# Side-chain changes in a minibinder against a bacterial response regulator

## The starting design and its interface

The starting design is a 65-residue, three-helix minibinder modelled against a bacterial response regulator. All structures and binding effects described here are predicted by computation, and none has been measured.

Target sequence: MPGRLEDVKVLIVDDDRDVLESMDAAFQAEGALTQLATNGTDAVRICFDDPPDLVVLDMMLPGRSGFLALEKIKGREDSPLVIMVTANEGKRHQAYAESLGVDDYLLKPVPLGRLVSVAADLIEKADREDEEAEAQEEKKARKDKN

Starting binder sequence: DLSMRERRRELIRERRENGEGPLRFSREELIEIFYNFIEGLIEDGEDPDNLIQYIEDFLEVLRDR

Here is the predicted structure of the unmutated complex.
């Protein structure tokens, strides 16, 4: 079966190198083009310099929380989809992440198959929404021309 | 031939240029949201060091707005 994330650009952000390697392998097995970062500052820089389609973002990052990285990433005009991962079960943390624009929120330990499935579902949903937007713009252009 | 994701990036950029971009909360709205977050964490007995970190980060969030 072809990978569900073929040619999808994914930035993986976690200060635990074993977690990074495990997630990297899982995303690459599905055809993703991956980039890795170990802190929020580098993650934000990568999102500006070489924008991914999707970011997997650890909530607890050295120096600054993942909430700050999330806000900066989602503040840009062409922001990626963001899945935030955390060991914290608090629904208040999830609600705050949602207010900052997170697209999904997963509790560690995240089974790698589930992480990839959630990522693919988000990408596929975004692709469907883009198709609908394109269809609406074409319909508007035809009406205006007539 | 653009990929679907490249087309998505183009459409988002075009919508923002036309003033149709996604809505963001105002500074005042964010302050209320953050207040409720912190108030709830205090009620739940959150670690004070975590509270300090969240507040420091939020000050930078506000400066970005």
């Amino acid at each position: 079966m072809p990978g569900r994330l073929e040619d999808v650009k994914v930035l993986i952000v976690d200060d635990d190198r074993d977690v990074l390697e495990s997630m990297d392998a899982a995303f690459q097995a599905e055809g993703a083009l991956t980039q890795l970062a170990t802190n929020g500052t580098d993650a934000v820089r990568i999102c500006f310099d070489d924008p991914p389609d999707l970011v997997v973002l650890d909530m607890m990052l050295p120096g600054r929380s993942g909430f700050l990285a999330l806000e900066k990433i989602k503040g840009r005009e062409d922001s990626p989809l963001v899945i935030m991962v955390t060991a914290n079960e608090g629904k208040r943390h999830q609600a705050y992440a949602e207010s900052l624009g997170v697209d999904d929120y997963l509790l560690k330990p995240v089974p790698l198959g589930r992480l990839v499935s959630v990522a693919a579902d988000l990408i596929e949903k975004a692709d469907r929404e883009d198709e609908e937007a394109e269809a609406q713009e074409e319909k508007k252009a035809r009406k205006d021309k007539n | 031939d653009l990929s679907m994701r490249e087309r998505r990036r183009e459409l988002i950029r075009e919508r923002r240029e036309n003033g149709e971009g996604p809505l963001r909360f105002s500074r005042e709205e964010l302050i209320e949201i953050f207040y409720n977050f912190i108030e709830g964490l205090i009620e739940d007995g959150e670690d004070p060091d975590n509270l300090i970190q969240y507040i420091e980060d939020f000050l930078e969030v506000l400066r970005d707005r």

Binder helix 1 presents arginines to an acidic surface that includes target D53, D127, D130 and E134. Helix 2 lays F34, F37 and L41 against the target helix bearing R92, H93 and Y96. Helix 3 runs alongside target S65, F67 and L68, forming salt bridges with target R64 and K72. Each round makes one change to the current lead, which is initially the starting design.

## Helix 1 and the chain ends

Round 1 makes the change R9->M in helix 1, where the arginine forms a salt bridge with target D53. Predicted affinity stays about the same, and the starting design remains the current lead. The methionine only grazes target E98, so the salt bridge appears dispensable in this pose.

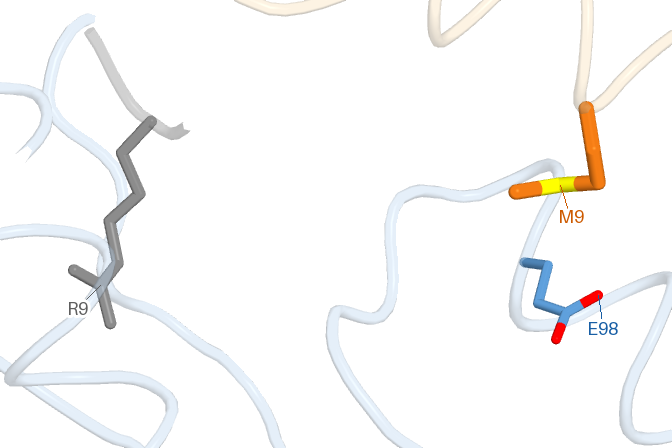
R9->M near target E98, with the old binder overlaid on the new pose, the old side chain in gray, the new one in orange and the target residue in blue. Here and below, any dashes link polar atoms that lie close in one sampled model; the text follows the consensus of the predictions, so the two can differ.

Round 2 tests R16->F, replacing a helix 1 arginine that rests against target E77. Computed binding goes up sharply, and this variant becomes the current lead. The phenylalanine lies against target F48, and the pose shifts: binder M4, R9 and L11 gain contact with target E134, K9 and D78, respectively, while binder F25 leaves target S99. Covering a nonpolar ring with a nonpolar side chain probably helps, and the resettled pose may contribute too.

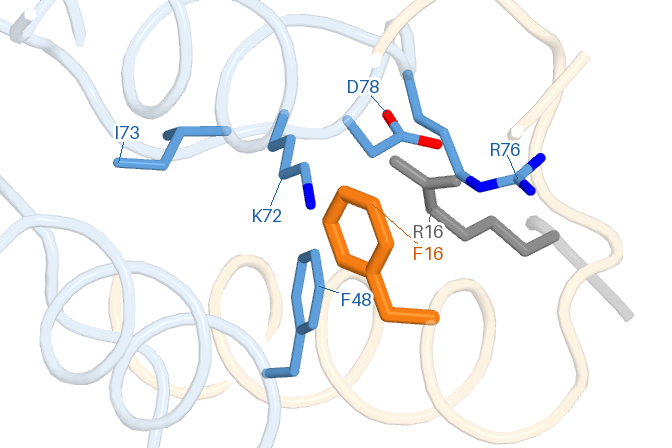
R16->F among target F48, K72, I73, R76 and D78, with the old binder overlaid on the new pose.

In round 3, D64->W replaces a helix 3 aspartate that pairs with target K72. Computed binding is essentially unchanged, so D64 stays. The tryptophan leans on target F48 and K72, and this added surface may simply offset the lost salt bridge.

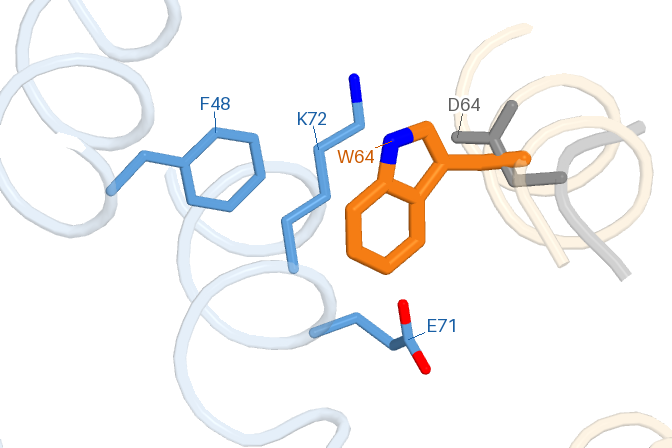
D64->W beside target F48, E71 and K72.

Round 4 reverses a charge in helix 1 with R13->E. The arginine donates a hydrogen bond to the backbone of target D49 and lies against target P51. Predicted affinity falls steeply, and the change is dropped. The glutamate finds no stable partner, the pose shifts, and binder M4 loses contact with target D130 and E134. A carboxylate cannot donate the same hydrogen bond and is probably repelled by this acidic part of the target.

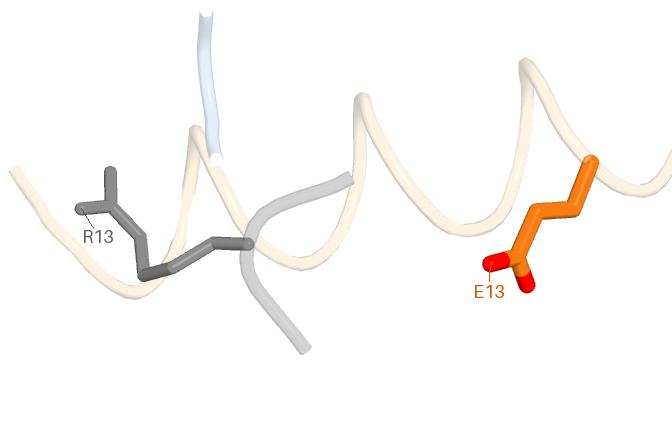
R13->E, with the old binder overlaid on the new pose and no target residue near enough to draw.

Round 5 introduces D1->K at the binder's N-terminus, where the aspartate just brushes target D127 and E131. Predicted affinity holds level, and the current lead stands. The lysine makes no lasting contact, perhaps because the chain end is too mobile to exploit the nearby acids.

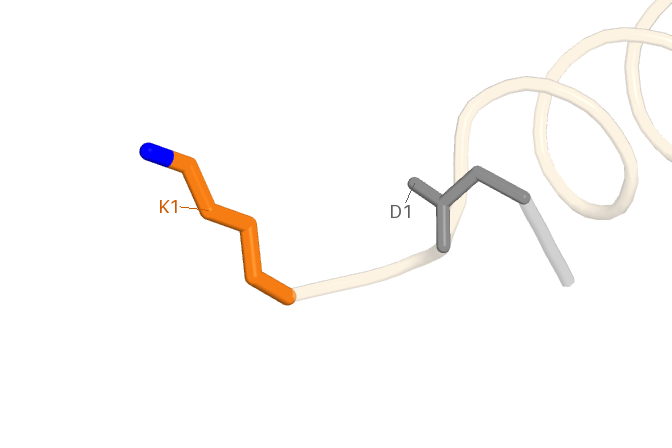
D1->K, with the old binder superposed on the new pose and no target residue within drawing range.

## Around target E77, D78 and E134

Round 6 places P22->K in the loop after helix 1. The proline touches target E77, and their backbones share a hydrogen bond. There is no appreciable change in computed binding, and P22 is retained. The lysine preserves these contacts and adds a salt bridge to E77, while binder L11 loses touch with target D78. An ion pair at the surface may barely repay the cost of displacing water from its charges.

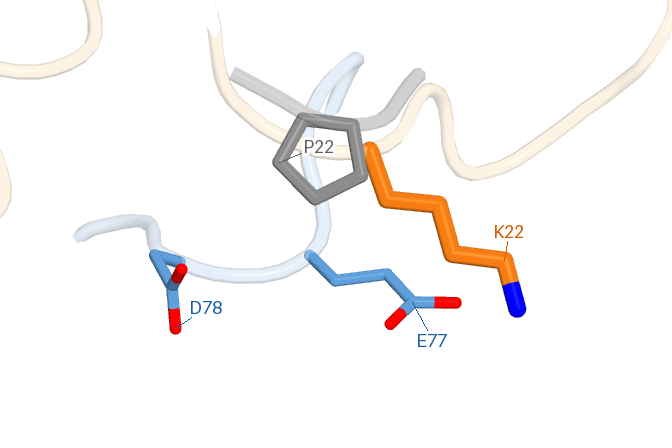
P22->K next to target E77 and D78.

In round 7, the change is L11->K, at a helix 1 leucine that sits against target D78. Predicted affinity is much as before, so the leucine stays. The lysine keeps the contact and forms a salt bridge with D78, again suggesting that an extra ion pair on this loop is worth little.

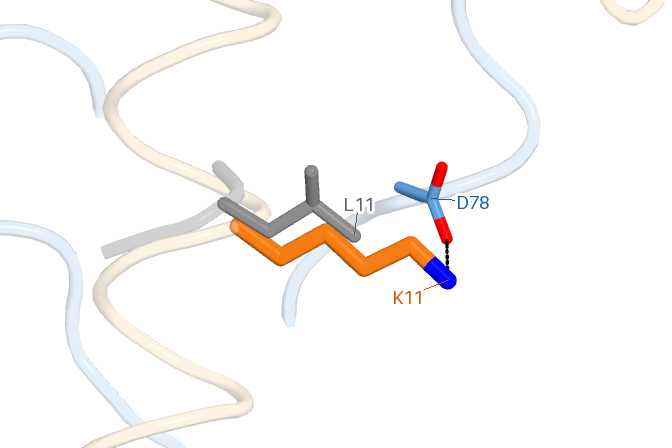
L11->K alongside target D78.

Round 8 tries M4->R near the start of helix 1, where the methionine lies across target D130 and E134. Computed binding goes down, and M4 is kept. The arginine still touches these residues and pairs with E134, but binder R8 loses its salt bridge to target D130, binder R9 loses packing against target D53, and binder I12 leaves target S79. These losses along the helix may outweigh the gains, which include a salt bridge from binder R15 to target E77.

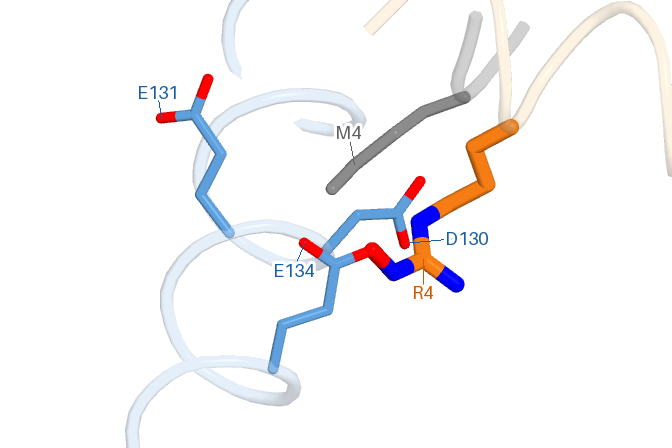
M4->R facing target D130, E131 and E134.

## Helices 1 and 3 and the N-terminus

Round 9 shortens a helix 3 side chain with Q53->N. The glutamine makes a hydrogen bond to the backbone of target G63. Predicted affinity scarcely moves, and the current lead is unaltered. The asparagine has no persistent target contact, which suggests that the original bond contributes little.

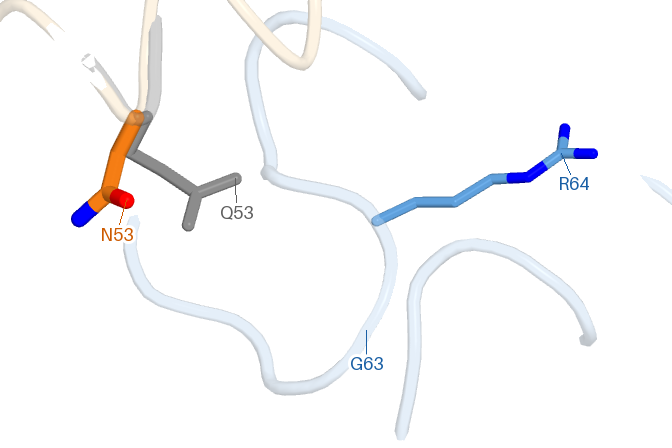
Q53->N near target G63 and R64.

Round 10 makes the change F16->M, at the helix 1 ring that meets target F48. Computed binding remains comparable, and F16 carries forward. The methionine contacts target C47 and F48; elsewhere, binder R24 gains a hydrogen bond to the backbone of target E77, and binder I12 leaves target D78. The site seems to favor a sizeable nonpolar side chain without requiring an aromatic one.

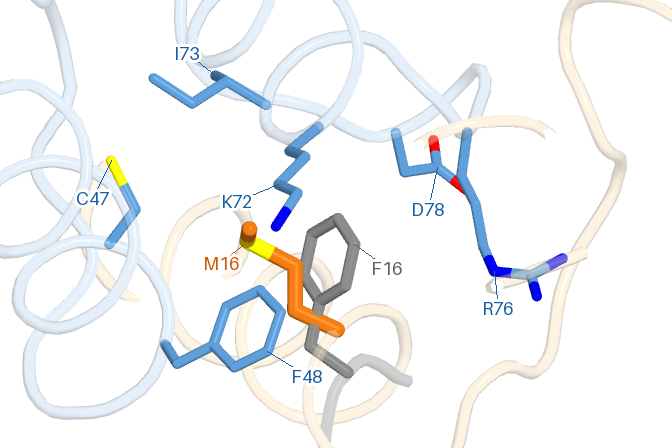
F16->M among target C47, F48, K72, I73, R76 and D78.

With D1->R, round 11 revisits the terminal aspartate that skims target D127 and E131. Predicted affinity is effectively the same, and D1 remains. The arginine settles on no target residue, while binder R24 gains the bond to target E77 and binder R15 loses contact with target D78. Together with the lysine result, this implies that charge at position 1 matters little.

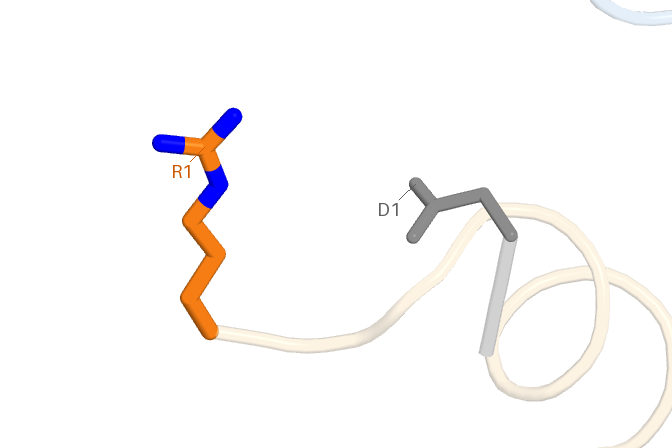
D1->R, with the old binder overlaid on the new pose and no target residue close enough to show.

Round 12 adds a hydroxyl through F58->Y, on a helix 3 ring that has only glancing contact with target Y96. Computed binding holds steady, and the change is not adopted. The tyrosine has no consistent target contact, and binder E60 comes away from target L68. The position appears peripheral to the interface.

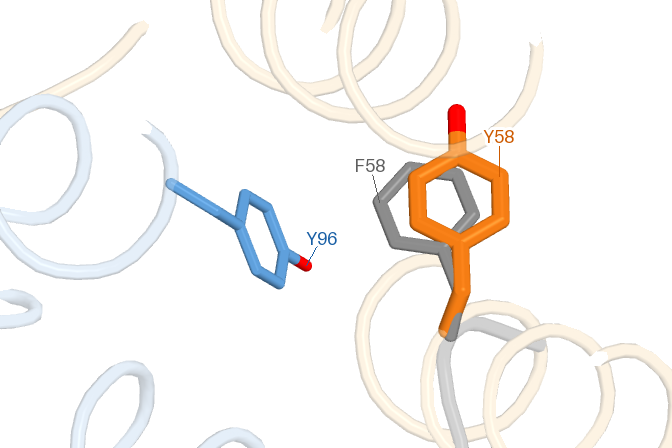
F58->Y near target Y96.

## Between target P51 and P80

Round 13 brings I12->N to helix 1, where the isoleucine nestles among target P51, D78, S79 and P80. Computed binding goes down by a large margin, so I12 stays. The asparagine touches only D78, making a hydrogen bond to its backbone, and binder G21 and P22 lose their backbone hydrogen bonds to target R76 and E77. A small polar side chain probably leaves this hollow underfilled and loosens the neighboring binder loop.

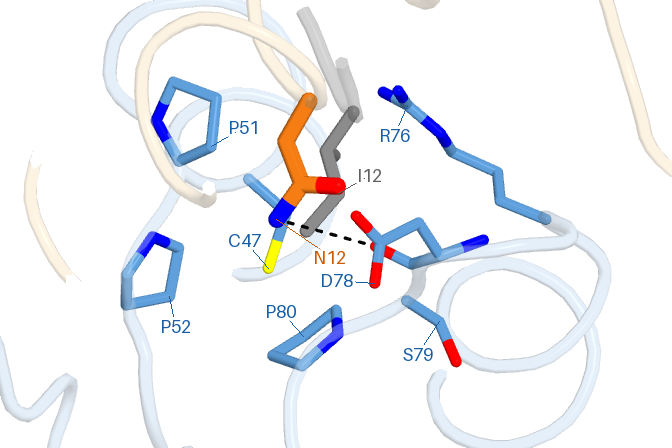
I12->N surrounded by target C47, P51, P52, R76, D78, S79 and P80.

Round 14 tests I12->Y, replacing the same isoleucine between target P51 and the D78–P80 stretch. Predicted affinity is on a par with that of the current lead, which keeps its place. The tyrosine maintains the isoleucine's contacts, reaches target C47 and R76, and forms a hydrogen bond to the backbone of target I73. Enough nonpolar bulk to span the prolines seems to be what matters. Binder P22 loses its backbone bond to target E77 here too, so that loss alone is unlikely to explain the asparagine result.

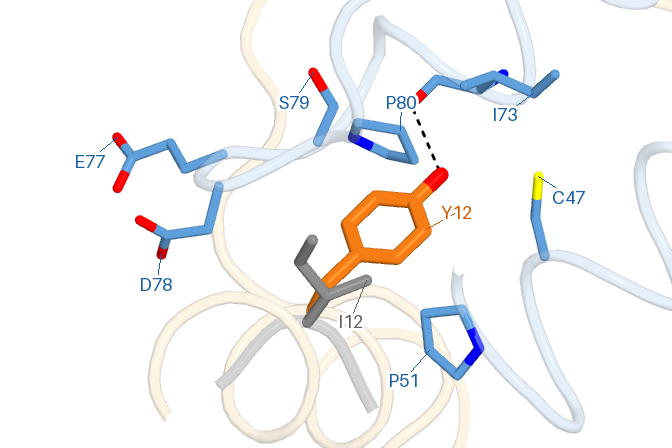
I12->Y surrounded by target C47, P51, I73, E77, D78, S79 and P80.

## Helix 3 beside target S65

In round 15, Y54->Q replaces a helix 3 tyrosine that rests on target S65 and F67 and makes a hydrogen bond to target H93. Predicted affinity falls, and Y54 is retained. The glutamine only skirts S65 and F67, and the pose shifts, bringing binder F58 onto target Y96 while helix 1 loses packing against target K9, D53 and D130. The ring and its hydroxyl probably help seat helix 3, although this change cannot separate their roles.

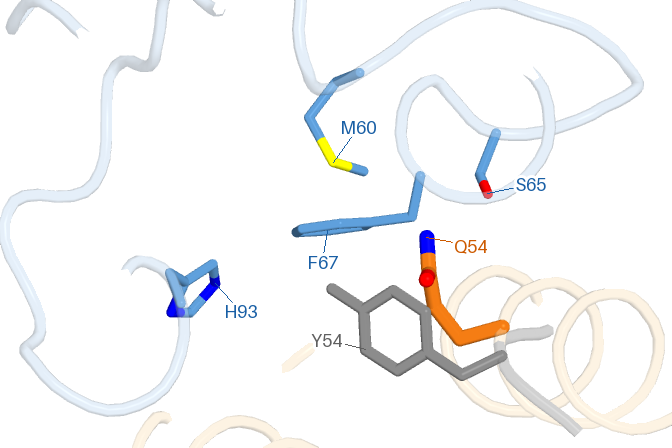
Y54->Q near target M60, S65, F67 and H93.

Round 16 lengthens a helix 3 side chain with D57->E. The aspartate touches target R64 and L68 and forms hydrogen bonds to the backbone and side chain of target S65. Predicted affinity rises, making this variant the current lead. The glutamate keeps the hydrogen bonds and the L68 contact, and now lies against S65 instead of R64. Binder R24 also gains the bond to the backbone of target E77, but that appears without benefit in rounds 10 and 11. The extra methylene may allow a more relaxed fit to S65, though the contacts do not clearly explain the gain.

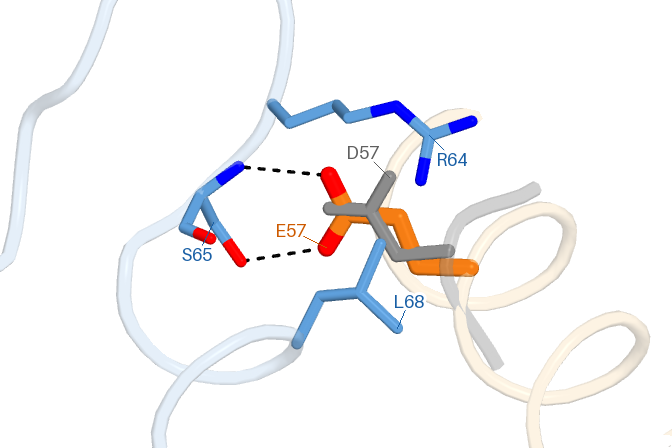
D57->E beside target R64, S65 and L68.

## The interface as a whole

The best design overall carries R16->F and D57->E. Its predicted affinity is far above that of the starting design, and its interface is modelled with confidence.

Final binder sequence: DLSMRERRRELIRERFENGEGPLRFSREELIEIFYNFIEGLIEDGEDPDNLIQYIEEFLEVLRDR

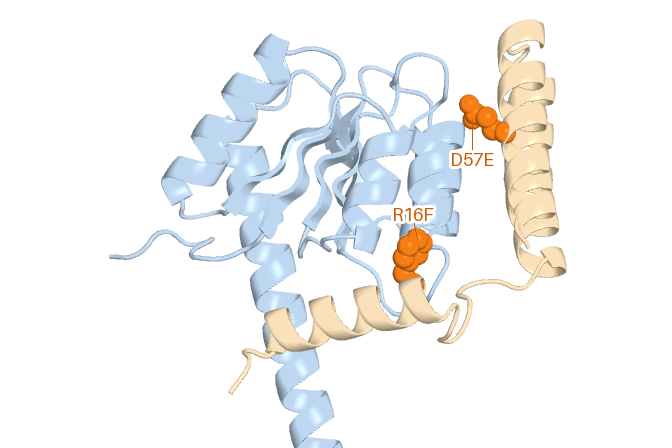
The whole final complex, with the target in pale blue, the binder in pale orange and the side chains from R16->F and D57->E as orange spheres.

The predictions favor nonpolar anchors within an otherwise highly charged helix 1. Binder position 16 does best with phenylalanine or methionine against target F48, and position 12 with isoleucine or tyrosine between target P51 and P80. Arginine is preferred at position 13, where it reaches the backbone of target D49, and methionine at position 4, across target D130 and E134. On helix 3, the predictions favor tyrosine at position 54, against target F67 and H93, and glutamate at position 57, bonded to target S65. Helix 2 covers target R92, H93 and Y96, but its preferences are untested.

The choices to avoid, by these predictions, are arginine at binder positions 4 and 16, asparagine at 12, glutamate at 13 and glutamine at 54. Although the target is acidic, added positive charge at binder positions 1, 11 and 22 leaves computed binding about the same, so well-fitted side chains at the anchoring positions appear to count for more than extra salt bridges.